# Substitutions in a minibinder against a DUF86 domain-containing protein

The starting design is a 75-residue helical minibinder that rests its first helix against a largely hydrophobic surface of a DUF86 domain-containing protein from Propionibacterium australiense.

Target sequence: MSRADEQRLADILASITSIESYQSYLTDGPAQLTQMALDAILRQLGVLGEAARALSGDTTEALPNIPWKSIIGLRNIVVHEYFRIDAATVTDILNNELTELKEGVLSLYDPESD

Starting binder sequence: SNNKPPSGWQLLIIYLRAAVALEAAVKAKAAGSKKTTEEVKDEYAEKFLKQLDYNDAEKAAFRKAYEKIFKNLQQ

Structure prediction before any mutation:
């Protein structure tokens, strides 16, 4: 696996960690905080999609159960403003998907390596 | 393959696309458009499908989920 692919996998893991941290803000607080958390989650899904797009075929083929085509496509979608979606629906859709992606990436990449 | 349920990643894409289409319908009505919400929904579905590199099975799955999600978002 190339060093460029290692960096992209590290970026994917960082995006997942950020999304998980933002989810904690969705259940409490005012509508402004919930909207900020949703915007942050959507931004991180875009970053994650860009990192996945940059992965080599060798790396994506090592994780054939991950639907890379869909993940890669997220960037173009998340740049729109959304006023009729709620963050709980977004996170509920992705709950198991983020876990599976994280576990798959960790099977190929040790983030503790320097 | 053809019988697998869409992944959560695919469902998210469709959910966000339906939300874009609903926003467009709301904006068009506020701007005085004579188009119905249904007409805007259908126009956006075809626009999205032209932009997407989907085979026929993927297009059919998109249309089915998009229609259901759009209806739910209106509520």
């Amino acid at each position: 696996m190339s060093r460029a692919d290692e960096q992209r996998l590290a970026d994917i893991l960082a995006s997942i960690t950020s999304i998980e941290s933002y989810q904690s803000y969705l259940t409490d607080g005012p509508a402004q905080l919930t909207q900020m958390a949703l915007d942050a989650i959507l931004r991180q899904l875009g970053v994650l999609g860009e990192a996945a797009r940059a992965l080599s075929g060798d790396t994506t083929e090592a994780l054939p159960n991950i639907p890379w085509k869909s993940i890669i496509g997220l960037r173009n979608i998340v740049v729109h403003e959304y006023f009729r979606i709620d963050a709980a629906t977004v996170t509920d859709i992705l709950n198991n998907e983020l876990t599976e992606l994280k576990e798959g990436v960790l099977s190929l990449y040790d983030p503790e390596s320097d | 393959s053809n019988n697998k349920p869409p992944s959560g990643w695919q469902l998210l894409i469709i959910y966000l696309r339906a939300a874009v289409a609903l926003e467009a319908a709301v904006k068009a009505k506020a701007a005085g458009s004579k188009k119905t919400t249904e007409e805007v929904k259908d126009e956006y579905a075809e626009k999205f499908l032209k932009q997407l590199d989907y085979n026929d099975a993927e297009k059919a799955a998109f249309r089915k989920a998009y229609e259901k999600i759009f209806k739910n978002l209106q509520q």

Every structure and binding outcome described here is computed rather than measured.

On binder helix 1, W9 lies among target P67, I71, L74, L94, E97, L98 and L101, while binder L12, I13 and L16 cover target L74, I77 and their neighbors. Binder Y15 lies against target I85, T89, V90 and I93 and hydrogen-bonds to the backbone of target D86. From helix 3, binder E58 forms a salt bridge with target K69.

Each variant is compared with the parent sequence, the best design up to that point. Substitutions are always in the binder, and residues belong to the binder unless marked as the target's.

## Variant 1

The predicted effect of Q10E+I13V+L16V+Y54H on binding is essentially nil, and the parent sequence stays. In helix 1, V13 keeps isoleucine's contacts with target S70 and L74, while V16 holds target I77 and trades target L42 and Y82 for F83. E10 remains marginal, and H54, in a loop, leaves target K69. New packing by W9, L11 and L12 may offset these losses and that of the Y15 hydrogen bond.

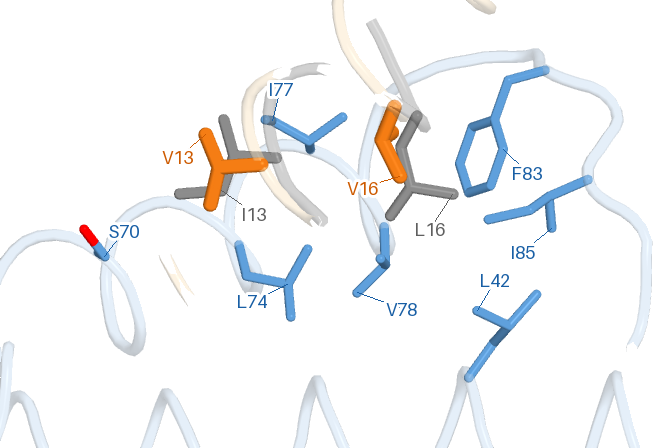
L16V and I13V are shown near target L42, S70, L74, I77 and F83, with old side chains gray, new ones orange and target residues blue. The close-ups each come from a single predicted structure, whose polar contacts are dashed; the description keeps to bonds found in a majority of the models.

## Variant 2

Taken together, S7A+I13P+L16N+E23A appears to disfavor binding in the prediction. P13 contacts target I77 in place of S70 and L74, and proline can distort a helix. N16 hydrogen-bonds to the backbone of target Y82 and R84 but gives up leucine's packing on target L42 and I77. Both alanines make little contact, and the G8 and Y15 hydrogen bonds disappear, suggesting a less well seated helix.

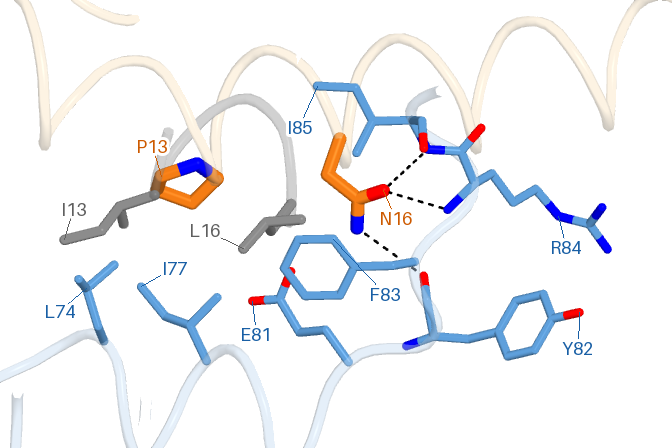
L16N and I13P are shown with target L74, I77, Y82, F83, R84 and I85.

## Variant 3

With L11K+Y15E+L73F in place, the binder is expected to hold the target more loosely. E15 retains neither the tyrosine's hydrogen bond nor its packing on target I85, T89, V90 and I93, probably because a short, charged side chain suits this mostly nonpolar patch poorly. K11 only grazes target I93, as leucine did. In helix 3, F73 gains target F83, evidently without compensating.

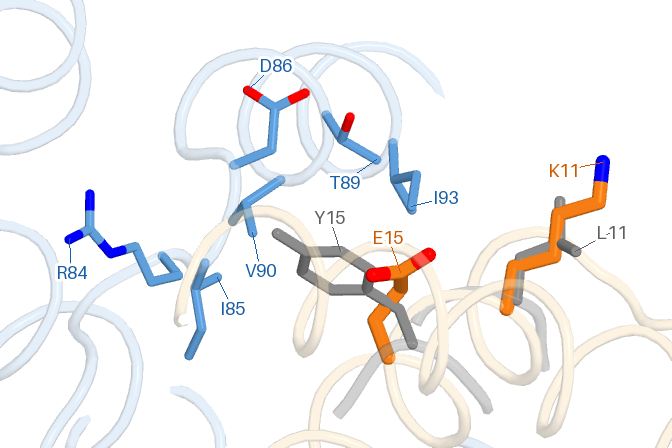
Y15E and L11K are shown with target I85, D86, T89, V90 and I93.

## Variant 4

Introducing Y15F+L22F+E23L+E58V is predicted to lower binding sharply. No reliable complex emerges, so only the parent's contacts offer clues. F15 lacks the hydroxyl that can bond to the backbone of target D86, and V58 cannot form the salt bridge with target K69. The other substitutions alter helix 1 beside target F83 and R84, and none can be singled out.

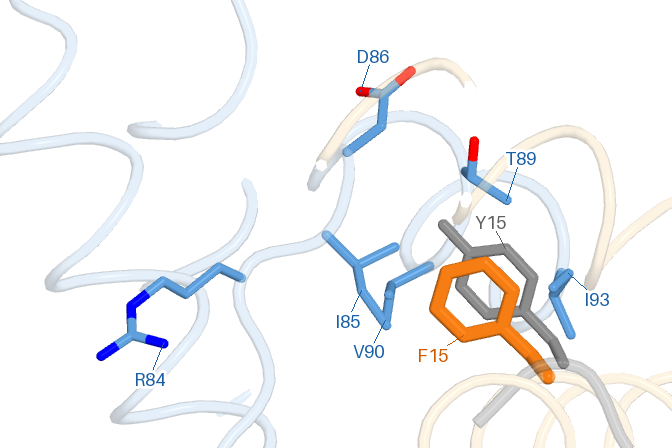
Y15F is shown with target R84, I85, D86, T89, V90 and I93.

## Variant 5

S7A+L16R+V26D+E58D is classed as strongly affinity-reducing in the prediction, and its placement on the target is uncertain. R16 brings a charge to where leucine packed against target L42, I77 and Y82, a plausible cause. D58 also shortens the acidic side chain that reached target K69. S7 and V26 had only faint contacts to lose.

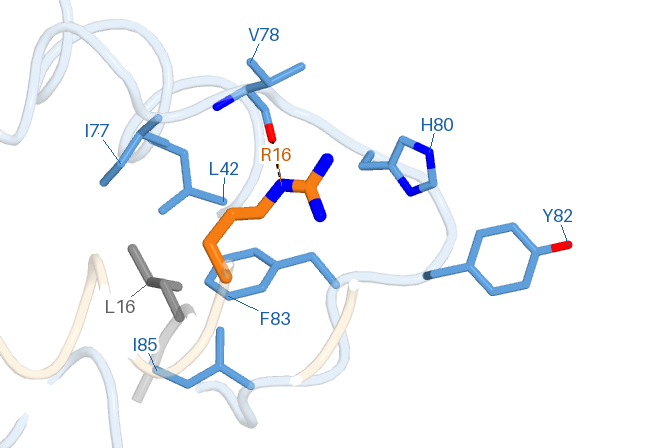
L16R is shown with target L42, I77, Y82, F83 and I85.

## Variant 6

What Y15I+A19M+E58P does to predicted binding is reduce it. I15 only brushes target I85 and I93, suggesting that hydrophobicity cannot replace tyrosine's reach and hydroxyl. P58 loses the salt bridge and puts proline in helix 3. The longer M19 reaches target F83, R84 and I85, but L16 loses target L42 and Y82.

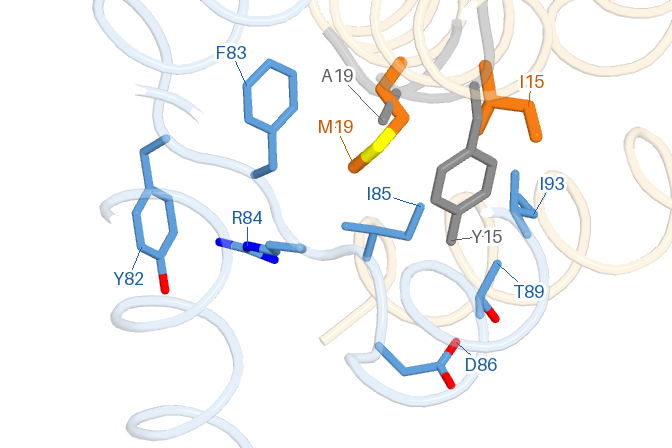
Y15I and A19M are shown with target Y82, F83, R84, I85, D86 and I93.

## Variant 7

As a set, I13L+E23H+L73M appears to favor binding in the model, and it becomes the parent sequence. L13 keeps target S70 and L74 and adds G73 and I77; leucine branches farther from the backbone than isoleucine and may fit this stretch better. M73 packs more closely on target R84, whereas H23 gives up the glutamate's contact with target F83. Q10 also gains a hydrogen bond to target S70. The individual contributions are not separable.

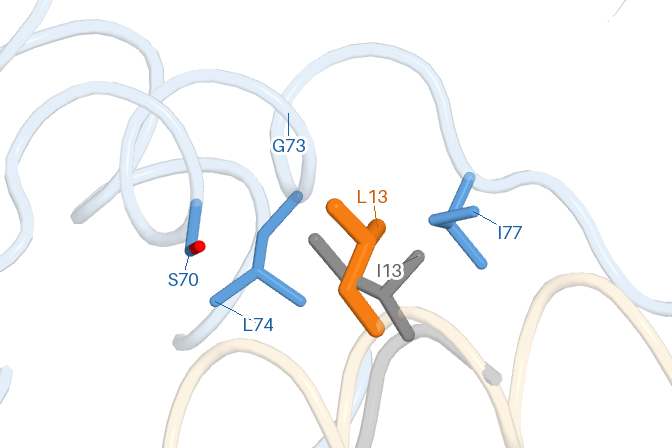
I13L is shown with target S70, G73, L74 and I77.

## Variant 8

Carrying G8D+L13Q+L16I+V20I, the binder is predicted to bind far more loosely, with no dependable pose. D8 places an acid near target E97, which may repel it, and Q13 puts a polar amide where leucine covered target L74 and I77. The changes at 16 and 20 are chemically milder, although their effects cannot be distinguished.

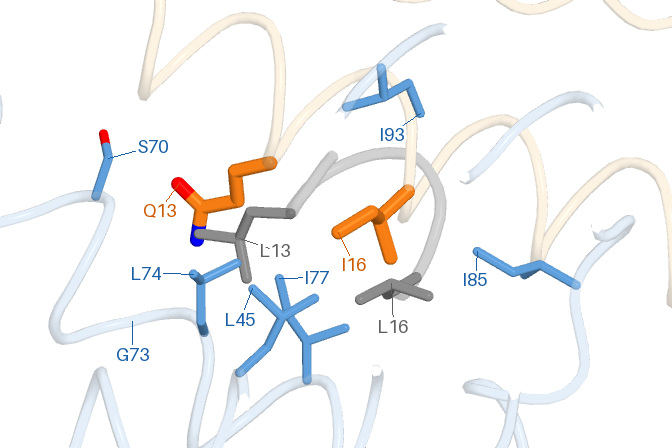
L13Q and L16I are shown with target L45, S70, G73, L74, I77 and I85.

## Variant 9

Introducing Q10Y+L12H+L16V is expected to weaken binding greatly, and the model cannot place the binder with confidence. The parent's L12 sits among target L45, L74, I93 and L94, a nonpolar setting that probably disfavors histidine. L16V was tolerated in variant 1, in a different background, which points toward L12H or the replacement of Q10, the hydrogen-bond partner of target S70.

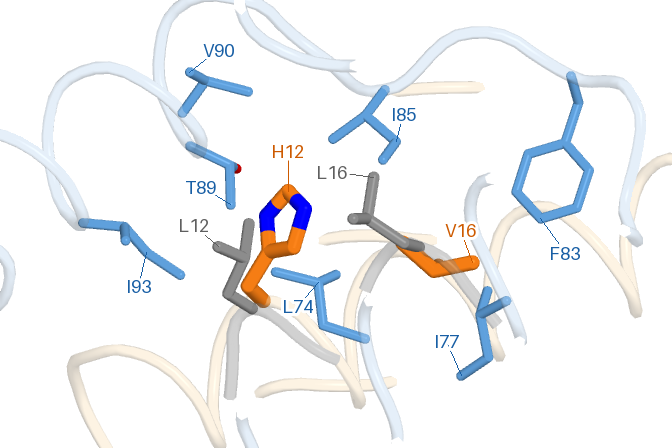
L12H and L16V are shown with target L74, I77, I85, V90 and I93.

## Variant 10

The prediction marks Q10M+L11Y+L12F+L13V as strongly affinity-reducing and yields no trustworthy complex. F12 remains hydrophobic, but its rigid ring may not fit the space that leucine fills between target L45, L74 and L94. V13 shortens the neighboring contact, M10 cannot keep glutamine's hydrogen bond, and Y11 adds bulk near target I93, so the cause is unresolved.

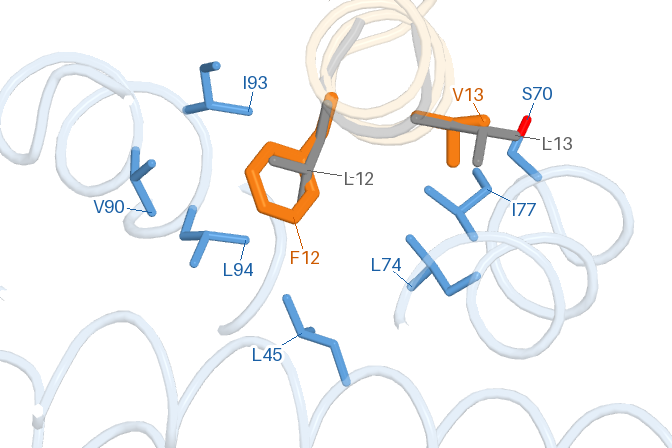
L12F and L13V are shown with target L45, S70, L74, I77, I93 and L94.

## Variant 11

Relative to the parent sequence, L11M+L16M+V20T+K68A reduces predicted binding. M16 keeps target L42 and I77 and picks up I85, which A19 loses. M11 and T20 remain peripheral, and A68 in helix 3 drops a faint contact with target T89. These small shifts do not clearly explain the decline.

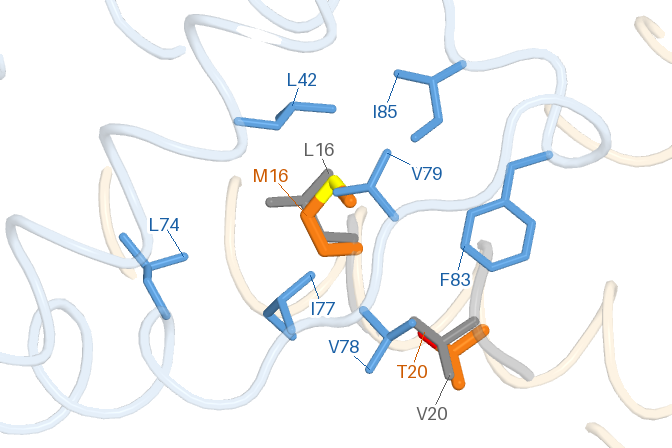
L16M and V20T are shown with target L42, I77, V78, V79 and I85.

## Variant 12

In combination, Q10Y+L13V+V20G+K68G appears unfavorable for modelled binding. V13 keeps target G73 and L74 but no longer reaches S70 or I77. Y10 lies against target S70 without glutamine's hydrogen bond. Both glycines lose light contacts and may destabilize helices 1 and 3.

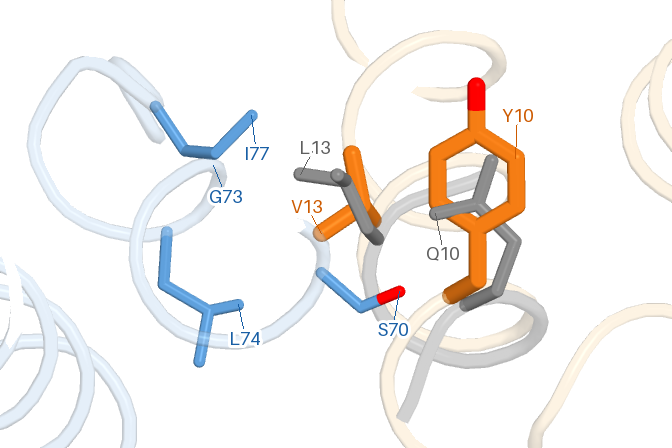
L13V and Q10Y are shown with target S70, G73, L74 and I77.

## Variant 13

With L11V+L12R+R17K, the binder is expected to attach much more loosely, and no convincing pose is found. L11 and R17 made only glancing contacts and change conservatively. R12 is therefore the likeliest cause, since it would bury a long, charged side chain among target L45, L74, I93 and L94.

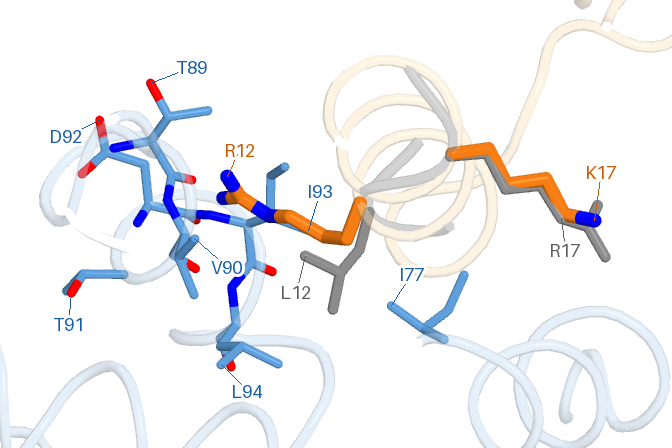
L12R and R17K are shown on the earlier design's pose, with target I77, V90, I93 and L94.

## Variant 14

Introducing Q10M+R17L+V26I+N72E is predicted to raise binding, and this variant becomes the parent sequence. I26 packs on target F83, which valine did not reach, and L22 and H23 join it there. Y15 adds a hydrogen bond to the backbone of target R84. M10 gives up the bond to target S70, L17 only skims target I77, and E72 makes no stable contact. Better coverage of target F83 plausibly explains the gain, though no substitution is isolated.

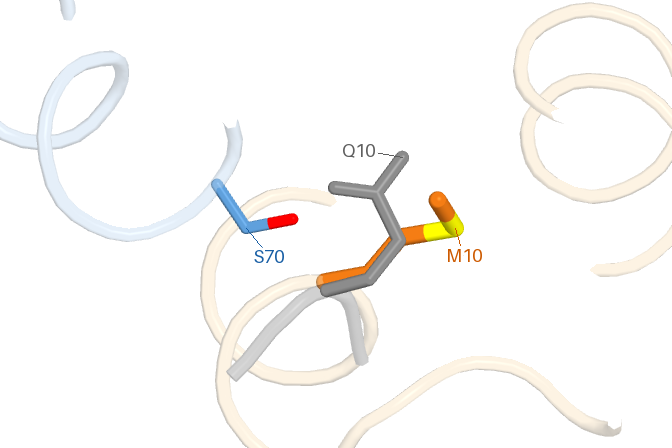
Q10M is shown with target S70.

## Variant 15

Y15S+L22A+Q75N is rated strongly affinity-reducing in the prediction, and the binding geometry is uncertain. Serine keeps a hydroxyl but is probably too short to reach the backbone of target R84 and D86 or to cover target I85, T89, V90 and I93. A22 also removes most of a side chain that lay on target F83. Q75, at the binder's end, had little contact.

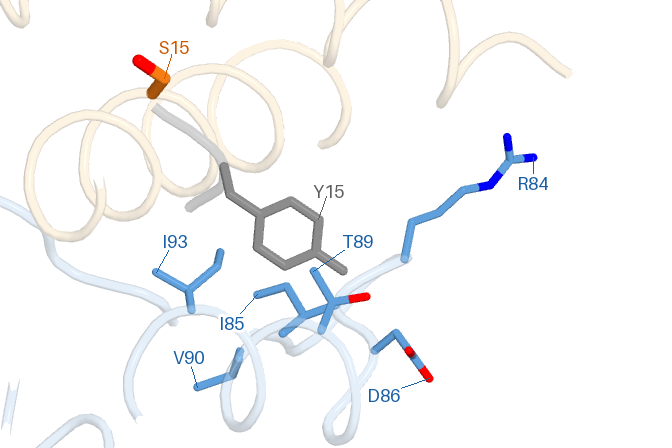
Y15S is shown on the earlier design's pose, with target R84, I85, D86, T89, V90 and I93.

## Variant 16

The effect of V20K+H23F+A60E+M73L on predicted binding is negligible, so the parent sequence is kept. K20 exchanges packing on target V79 for a hydrogen bond to the backbone of target V78. F23 loses histidine's hydrogen bond to target E81 but still packs on target E81 and F83. L73 keeps its backbone bond to target R84, and E60 makes no stable contact. These positions seem to accept varied chemistry.

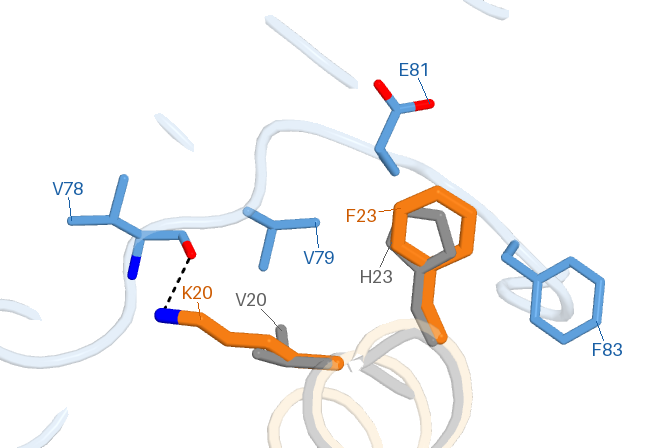
H23F and V20K are shown with target V78, V79, E81 and F83.

## Variant 17

Taken together, L13S+Y15K+L17R+F48R appears to disfavor binding strongly in the model. S13 retains only traces of leucine's packing. K15 reaches target T89 and I93 but loses target I85, V90 and both hydrogen bonds. In helix 2, R48 abandons target N76 and I77. R17 packs on target I77, but L12 and L16 lose contacts, consistent with a disrupted hydrophobic center.

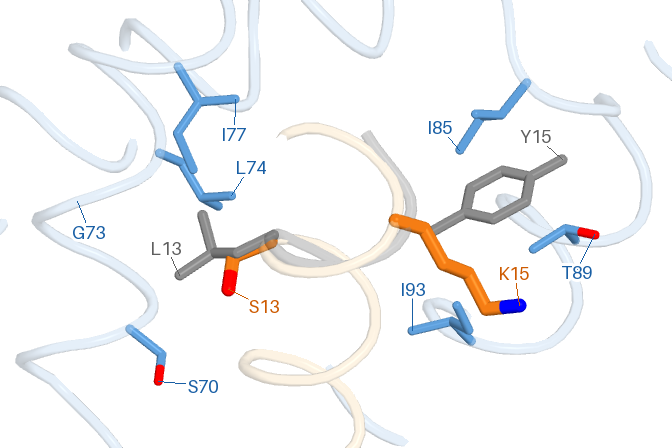
Y15K and L13S are shown with target S70, G73, L74, I77, I85, T89 and I93.

## Variant 18

With G8E+L11W+F48L+D53Y in place, the binder is predicted to bind much more loosely. E8 replaces glycine's backbone hydrogen bond to target E97 with a potentially repulsive contact between acids. The smaller L48 keeps target N76 but loses I77. W11 finds no stable partner, and Y53 preserves the loop's backbone bond to target K69. Contacts lost by L12, L13 and Y15 suggest that helix 1 shifts.

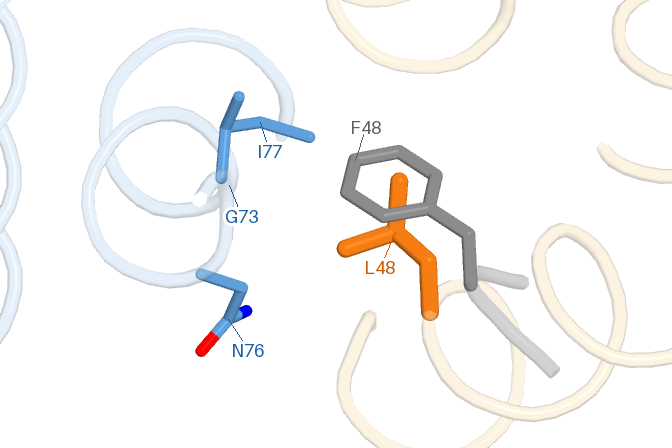
F48L is shown with target G73, N76 and I77.

## Final design

The best design is variant 14, which carries Q10M+I13L+R17L+E23H+V26I+N72E+L73M relative to the start. It is predicted to bind far better than the starting design, and its interface is modelled with confidence.

Final binder sequence: SNNKPPSGWMLLLIYLLAAVALHAAIKAKAAGSKKTTEEVKDEYAEKFLKQLDYNDAEKAAFRKAYEKIFKEMQQ

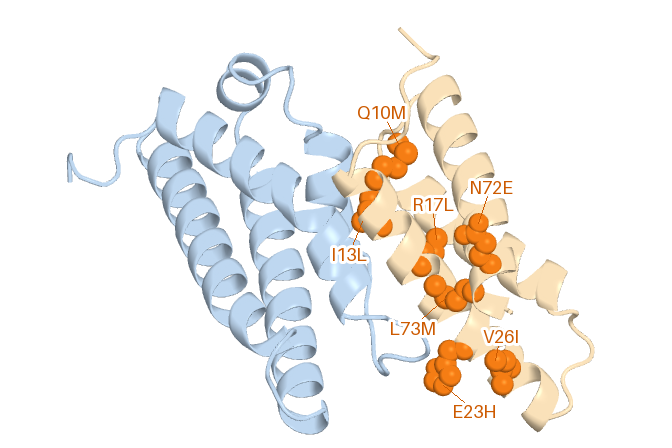
The final complex is shown with the target pale blue, the binder pale orange and the side chains that differ from the start as orange spheres.

## What the target wants from a binder

The predictions favor a helix that lays closely fitting hydrophobic side chains across the target. W9 occupies the site around target P67, I71, L94 and L98, although it is never varied. Leucine is favored at 12, against target L45, L74 and L94, and at 13, across target S70, G73, L74 and I77. Position 16 suits a medium aliphatic side chain against target L42, I77 and I85: leucine is retained, and valine is tolerated in one background.

Position 15 favors tyrosine, which combines packing on target I85, T89, V90 and I93 with hydrogen bonds to the target backbone. Every variant replacing Y15 or L12 is predicted to bind less well, though always with other substitutions present.

Around this center, the predictions favor glycine at 8 beside target E97, L22 and I26 on target F83, F48 on target N76 and I77, and E58 paired with target K69. Positions 20, 23, 60 and 73 appear more permissive. They argue against charged or polar replacements at 12, 13 and 16, an aromatic ring at 12, an acid at 8, and proline within the contacting helices.